# Tuning a nanobody against a halobacterial output domain

The target is a halobacterial output domain-containing protein, possibly represented here by a single domain. The site combines an acidic, largely helical stretch with neighbouring strands, and both bear hydrophobic side chains.

Target sequence: MSDGPGRSRDATPISVALPEAVAAAKGVDVLSLPPLSTEVDLEALDDLVESSGDELRISFDIRGLRIEVAGDGSVRVE

Starting nanobody: QVQLVESGGGLVQAGGSLRLSCAASGSTSGLRFMGWYRQAPGKQRELVATILSDGIIAYADSVKGRFTISRDNAKNTVYLQMNSLKPEDTAVYYCRHSLRRRGGVYDYWGQGTQVTVSS

Co-folded model of the target and the binder:
């Protein structure tokens, strides 16, 4: 993990944070969740968030949930 | 081996609209995302809007609700509809495509198109 500006080296990658947030919202274990990588390119999301400033906002629907990802890497399920 | 050509920039009054186009030539196989960046004089280039190959769309907060990114796969073209333009939107707008190819991830950029919003 690089020491660059913006999201810190302690930030959880979207490829980890998103499945955990979806599983939590559905009340299931993340290991029981069908893989999200079949529906969304998690590596591309990680790269966008890592290369973007705090102003980036990503909103989309997946598995019946509305997701917001912020430029700092935080994930919110609505 | 991908060339991107932006068009649609120009001078417009505040409150007006413009539609930018970015036509890609060459193969875009392996596309991960495509989008628009802008750079105003004396400022760093910033992401404006992006659309991922799976259809997920992201916007900078400063343009959300006013700008809409879209694509036409038949024409190999990505668009940025810019409504309710403000003087602070004045910048050179650049198209970017990110592709996964043999050998890694490759970024391609257009030459830019000027957008000027007068008050």
């Amino acid at each position: 993990m690089s020491d660059g500006p913006g999201r810190s080296r302690d930030a959880t990658p979207i490829s980890v944070a998103l499945p955990e947030a979806v599983a939590a919202a559905k009340g299931v274990d993340v290991l029981s969740l069908p893989p999200l990588s079949t529906e969304v390119d998690l590596e591309a999301l990680d790269d966008l968030v890592e290369s973007s400033g705090d102003e980036l906002r990503i909103s989309f629907d997946i598995r019946g949930l509305r997701i917001e990802v912020a430029g700092d890497g935080s994930v919110r399920v609505e | 081996q991908v060339q991107l050509v932006e068009s649609g920039g120009g001078l417009v009054q505040a409150g007006g609209s413009l539609r930018l186009s970015c036509a890609a030539s060459g193969s875009t196989s392996g596309l991960r995302f495509m989008g628009w960046y802008r750079q105003a004089p004396g400022k760093q280039r910033e992401l404006v809007a992006t659309i991922l190959s799976d259809g997920i769309i992201a916007y900078a907060d400063s343009v959300k609700g006013r700008f809409t990114i879209s694509r036409d796969n038949a024409k190999n073209t990505v668009y940025l509809q810019m409504n309710s333009l403000k003087p602070e939107d004045t910048a050179v707008y650049y198209c970017r495509h990110s592709l996964r190819r043999r050998g890694g991830v490759y970024d391609y950029w257009g030459q830019g198109t000027q957008v000027t919003v007068s008050s």

Residues are numbered sequentially along each chain, not by an antibody convention. All structures and effects on binding are computed predictions, not measurements.

Initially, the nanobody's CDR2 loop lies against the target's Val40, Leu45, Leu48, Ile58 and Phe60, while binder Arg32 and Arg100 pair with target Asp47 and Glu43, respectively. Each candidate makes one replacement in the incumbent, the best design so far, and is compared with it.

## Candidate 1: position 57

Leucine in place of binder Ile57 leaves predicted binding essentially unchanged. Isoleucine only grazes target Ser59, and leucine grazes Ser59 and Ile58. This CDR2 side chain seems too peripheral for the swap to matter, and Ile57 stays.

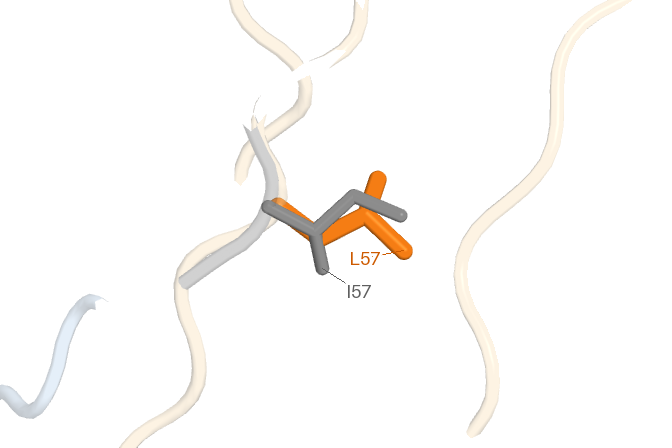
Leucine in place of Ile57, with the old side chain gray and the new one orange; target residues, blue in these close-ups, are too distant to appear here. Here and below, any dashes link polar atoms that lie close in one sampled model; the text goes by what most predictions agree on, which may be fewer bonds.

## Candidate 2: position 58

Isoleucine in place of binder Ala58, in CDR2, is expected to enhance affinity. Alanine rests against target Ile58 alone, whereas isoleucine also reaches Phe60, probably filling hydrophobic space beside the strand. Binder Tyr37 gains a hydrogen bond to target Ser52, and binder Asp61 a backbone hydrogen bond with target Arg57. This candidate becomes the incumbent.

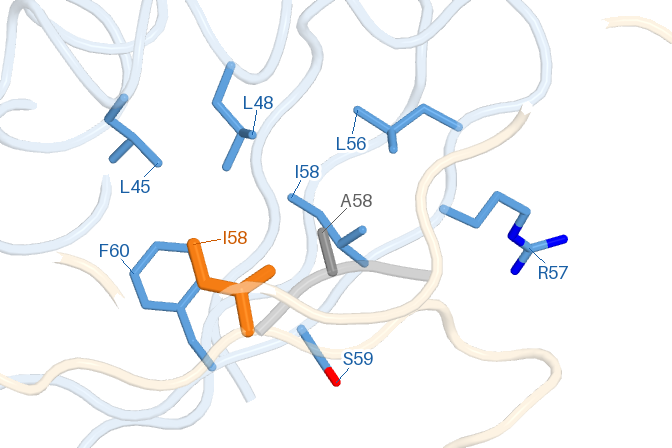
Isoleucine in place of Ala58, near target Leu45, Leu48, Ile58 and Phe60.

## Candidate 3: position 54

With glutamine in place of binder Asp54, predicted binding is weaker. Both CDR2 residues touch target Glu39 and Val40 and hydrogen-bond to the backbone of Asp41; glutamine adds bonds to the backbone of Ser37 and Val40. However, binder Arg32 stops packing against target Asp47, and binder Tyr37 loses its bond to target Ser52. These distant losses may outweigh the local gains, and Asp54 is retained.

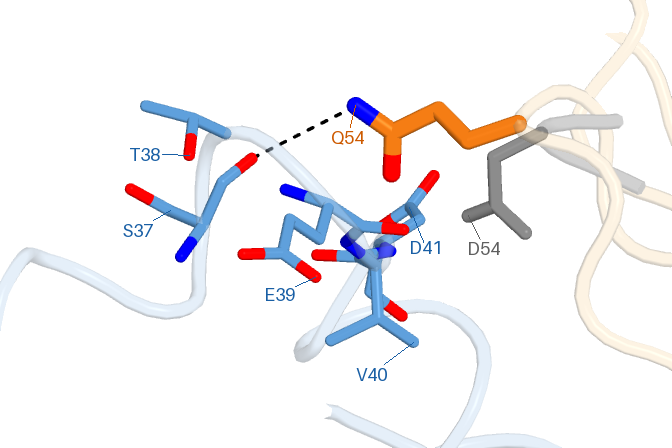
Glutamine in place of Asp54, beside target Ser37 through Asp41.

## Candidate 4: position 50

Valine in place of binder Thr50 is predicted to destabilize the complex. Exchanging a hydroxyl for a methyl group preserves this CDR2 contact with target Leu48, and binder Leu52 gains contact with target Leu45. Yet the same packing by binder Arg32 and hydrogen bond from Tyr37 disappear, perhaps through a small shift in fit. Thr50 stays.

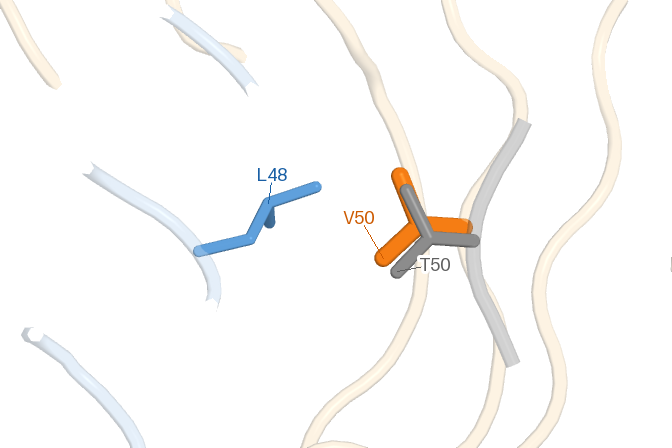
Valine in place of Thr50, next to target Leu48.

## Candidate 5: position 52

Phenylalanine in place of binder Leu52 gives stronger predicted binding. In the incumbent, this CDR2 leucine only brushes target Val40 and Leu48. The ring packs against both, and against Ala44 and Leu45, suggesting that a broad nonpolar side chain fills this patch more completely. Phe52 is carried forward.

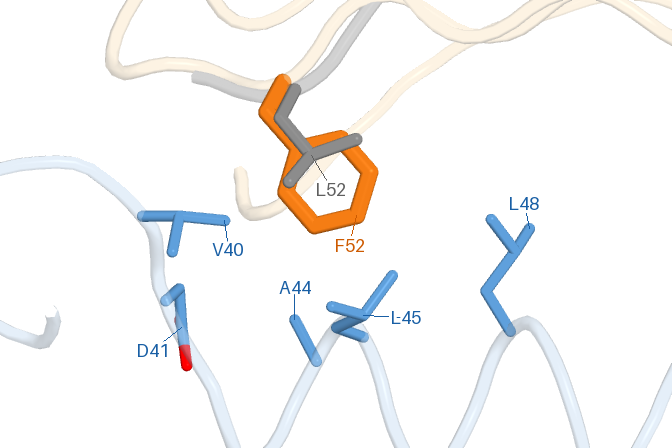
Phenylalanine in place of Leu52, among target Val40, Ala44, Leu45 and Leu48.

## Candidate 6: position 52

Tyrosine in place of binder Phe52 is expected to reduce affinity sharply. The ring gains a hydrogen bond to the backbone of target Asp41 but leaves Leu45, and binder Ile56 loses target Val40. Binder Arg32 loses its packing and Tyr37 changes partners, while binder Lys43 gains a salt bridge to target Glu55. Accommodating the hydroxyl plausibly disturbs the hydrophobic fit, so Phe52 remains.

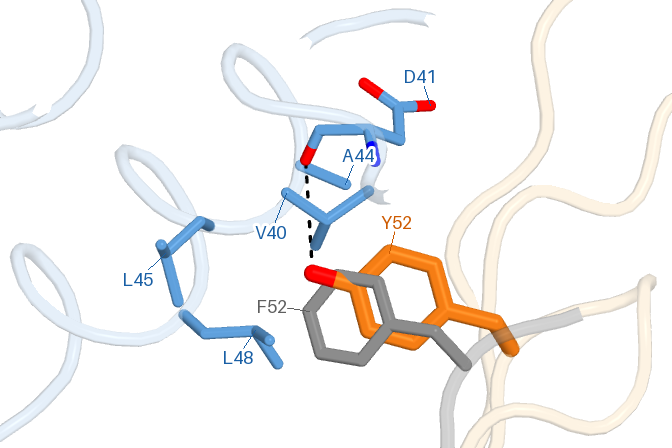
Tyrosine in place of Phe52, among target Val40, Asp41, Ala44, Leu45 and Leu48.

## Candidate 7: position 58

Valine in place of binder Ile58 scores about level with the incumbent. It still reaches target Ile58 and Phe60, although binder Phe52 loses contact with target Val40. Either branched side chain apparently covers the strand adequately. The incumbent keeps isoleucine.

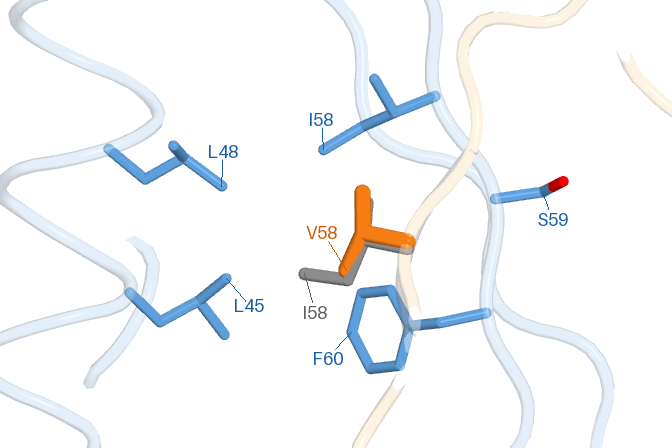
Valine in place of Ile58, facing target Ile58 and Phe60.

## Candidate 8: position 56

Tyrosine in place of binder Ile56, in CDR2, is inferior by the score. It maintains contact with target Val40 and adds a hydrogen bond to the backbone of target Asp61. Among other rearrangements, binder Phe52 loses target Leu45, Arg32 loses its packing, and Tyr37 changes partners again. The larger ring may displace neighbouring contacts, and Ile56 stays.

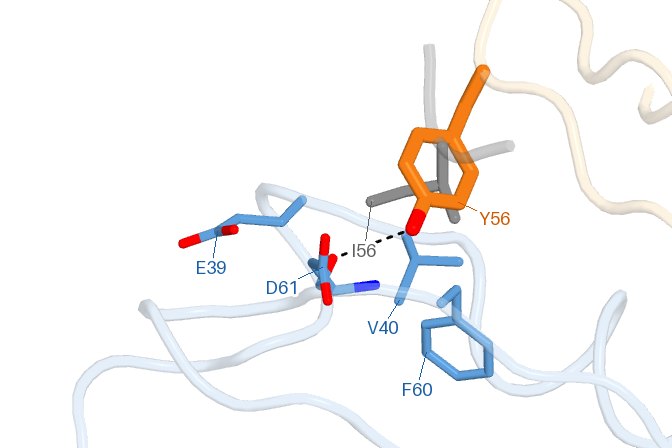
Tyrosine in place of Ile56, near target Val40, Phe60 and Asp61.

## Candidate 9: position 58

With tyrosine in place of binder Ile58, predicted binding is far weaker. Isoleucine sits against target Ile58 and Phe60, but the tyrosine variant cannot be positioned reliably, so its contacts are unknown. A space that accepts valine and isoleucine may be too tight for a bulky, polar-tipped ring. The replacement is dropped.

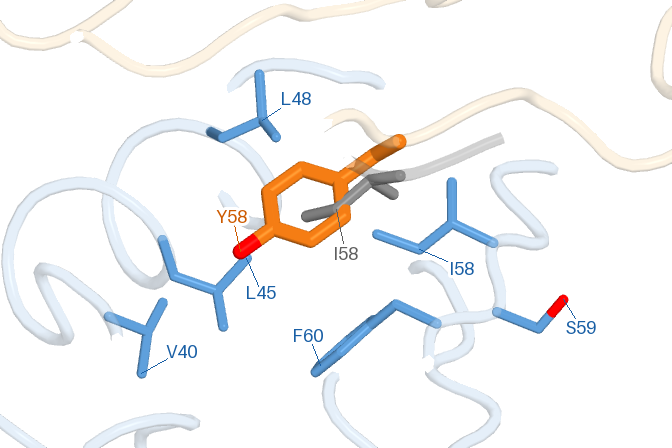
Tyrosine in place of Ile58, with target Leu45, Leu48, Ile58 and Phe60.

## Candidate 10: position 54

Arginine in place of binder Asp54 is predicted to stabilize the complex. Aspartate touches target Glu39 and bonds to the backbone of Asp41; arginine lies along Glu39, Val40 and Asp41 and bonds to the backbone of Ser37. Glutamine also reached Ser37 without benefit, so positive charge beside acidic residues is a likelier explanation, although no salt bridge appears. The incumbent now carries Arg54.

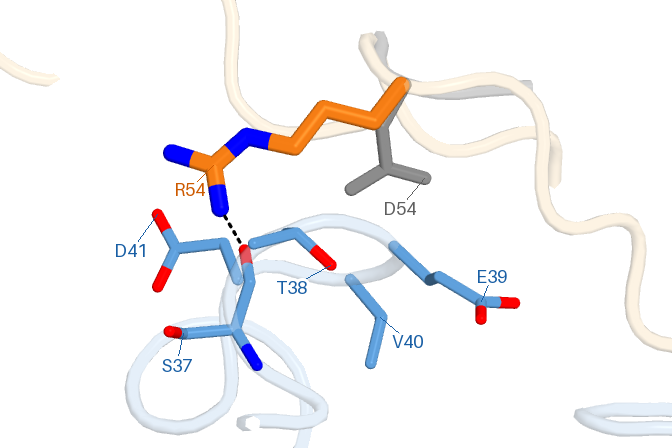
Arginine in place of Asp54, alongside target Ser37 through Asp41.

## Candidate 11: position 100

Tyrosine in place of binder Arg100, in CDR3, has little effect on expected affinity. Salt bridges to target Asp41 and Glu43 give way to a hydrogen bond to Asp41, and binder Arg54 loses contact with target Val40. The bridges evidently add little over a neutral polar contact, but Arg100 stays.

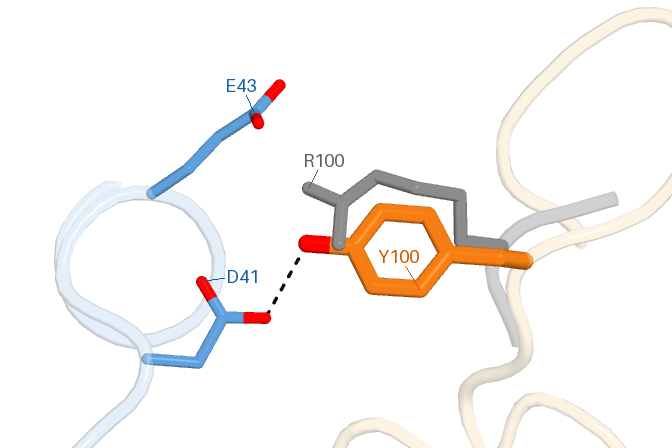
Tyrosine in place of Arg100, near target Asp41 and Glu43.

## Candidate 12: position 99

Isoleucine in place of binder Leu99 makes no appreciable difference to predicted binding. Neither side chain makes a lasting contact with the target from this CDR3 position, which fits the outcome. Leu99 is retained.

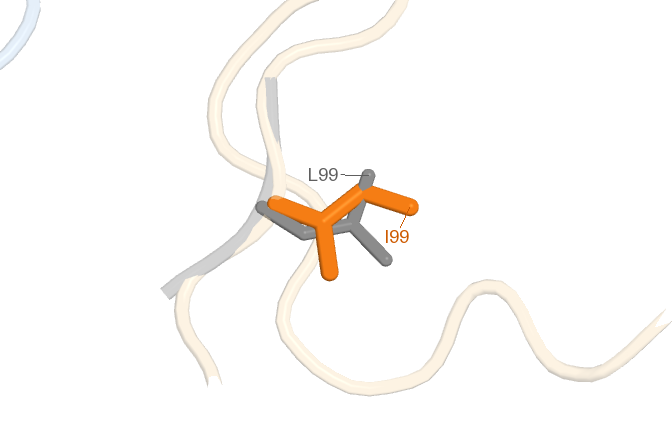
Isoleucine in place of Leu99, with no target residue near enough to be drawn.

## Candidate 13: position 52

Leucine in place of binder Phe52, restoring the original residue, is expected to reduce affinity. Packing against target Val40, Ala44, Leu45 and Leu48 dwindles to glancing contacts with Val40, Asp41 and Leu48. Binder Arg32, Tyr37 and Leu47 also lose contacts, and a new salt bridge from binder Arg54 to target Asp41 does not compensate. This supports the value of the ring, which is kept.

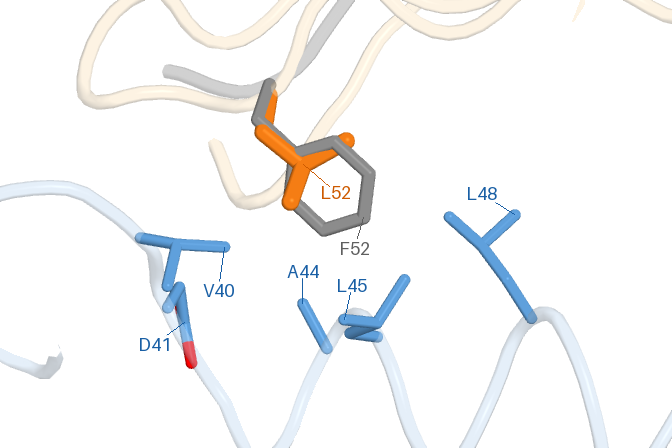
Leucine in place of Phe52, near target Val40, Asp41 and Leu48.

## Candidate 14: position 32

Tyrosine in place of binder Arg32, in CDR1, is far inferior by the score. Arginine packs against target Ala44 and Asp47 and forms a salt bridge with the latter. Tyrosine touches both, plus Asp41 and Glu43, and hydrogen-bonds to Asp47 and the backbone of Ala44. These broader contacts apparently cannot replace the charge pair, and Arg32 remains.

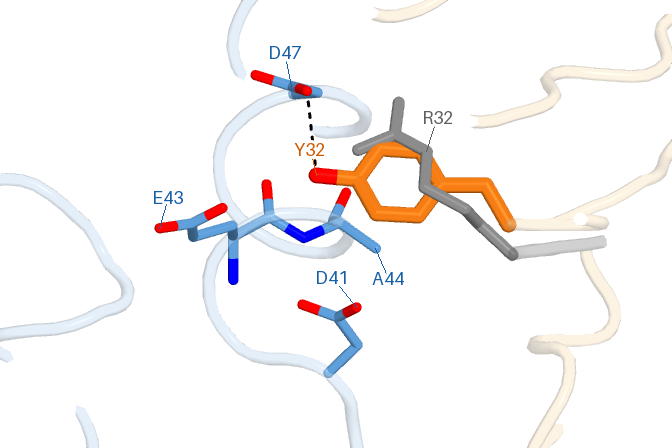
Tyrosine in place of Arg32, against target Asp41, Glu43, Ala44 and Asp47.

## Candidate 15: position 56

Valine in place of binder Ile56 leaves the predicted stability of the complex much the same. Both touch target Val40 and Phe60, though binder Arg54 loses its packing against target Val40 and Asp41. A compact hydrophobic residue seems sufficient, and the incumbent stands.

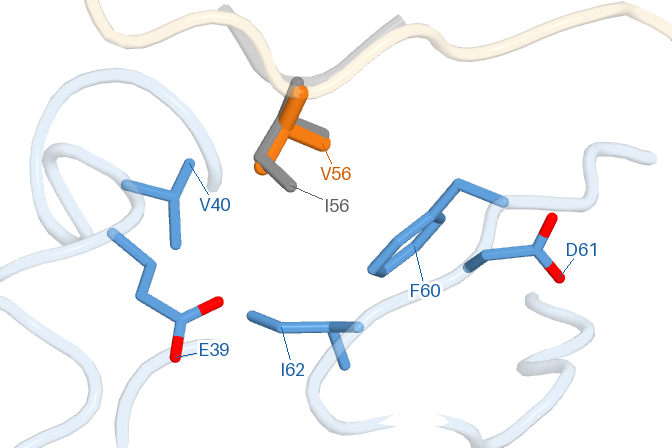
Valine in place of Ile56, near target Val40 and Phe60.

## Candidate 16: position 100

With lysine in place of binder Arg100, expected affinity holds steady. Lysine keeps the salt bridge to target Glu43 but not the one to Asp41. As with tyrosine, the position appears tolerant, and Arg100 stays.

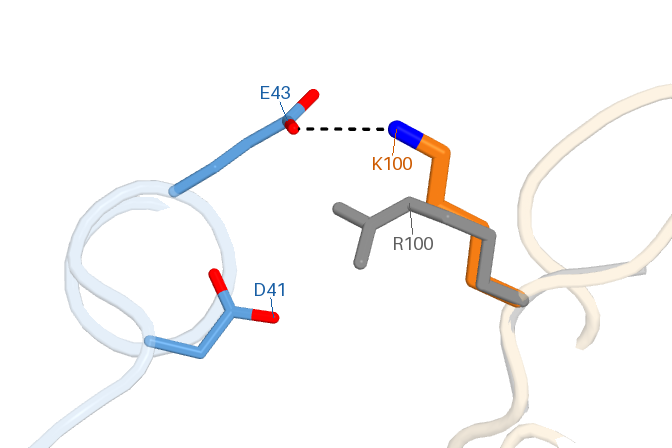
Lysine in place of Arg100, near target Asp41 and Glu43.

## The final design

The best design overall is candidate 10, which combines isoleucine in place of Ala58, phenylalanine in place of Leu52 and arginine in place of Asp54, all in CDR2. Its interface is modelled with confidence, and its predicted binding is far stronger than that of the starting nanobody.

Final sequence: QVQLVESGGGLVQAGGSLRLSCAASGSTSGLRFMGWYRQAPGKQRELVATIFSRGIIIYADSVKGRFTISRDNAKNTVYLQMNSLKPEDTAVYYCRHSLRRRGGVYDYWGQGTQVTVSS

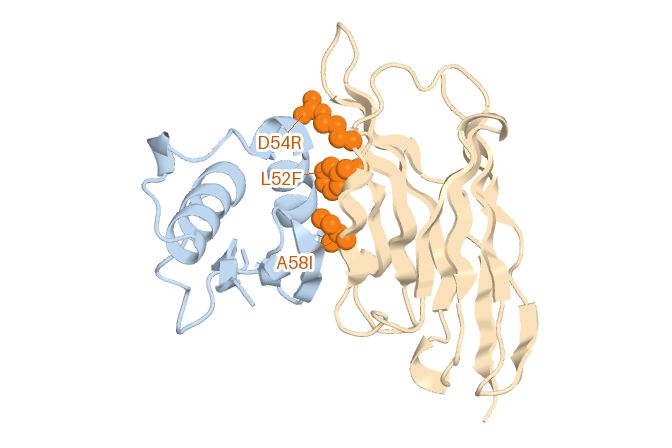
The final complex, with the target pale blue, the binder pale orange and the replaced side chains as orange spheres.

## What the target wants from a binder

The predictions favor closely fitted nonpolar side chains over the target's hydrophobic patch. Phenylalanine at binder position 52 covers target Val40, Ala44, Leu45 and Leu48. Isoleucine or valine suits binder position 56, against target Val40 and Phe60, and position 58, against target Ile58 and Phe60. Beside target Leu48, threonine is preferred to valine at binder position 50.

Along the acidic stretch, the predictions favor arginine at binder position 32, paired with target Asp47, and at 54, near target Glu39 and Asp41. Binder position 100 accepts arginine, lysine or tyrosine, while 57 and 99 tolerate the conservative swaps tried.

They argue against tyrosine at binder positions 32, 52, 56 and 58, and against adding hydrogen bonds at the expense of existing packing or the salt bridge to target Asp47.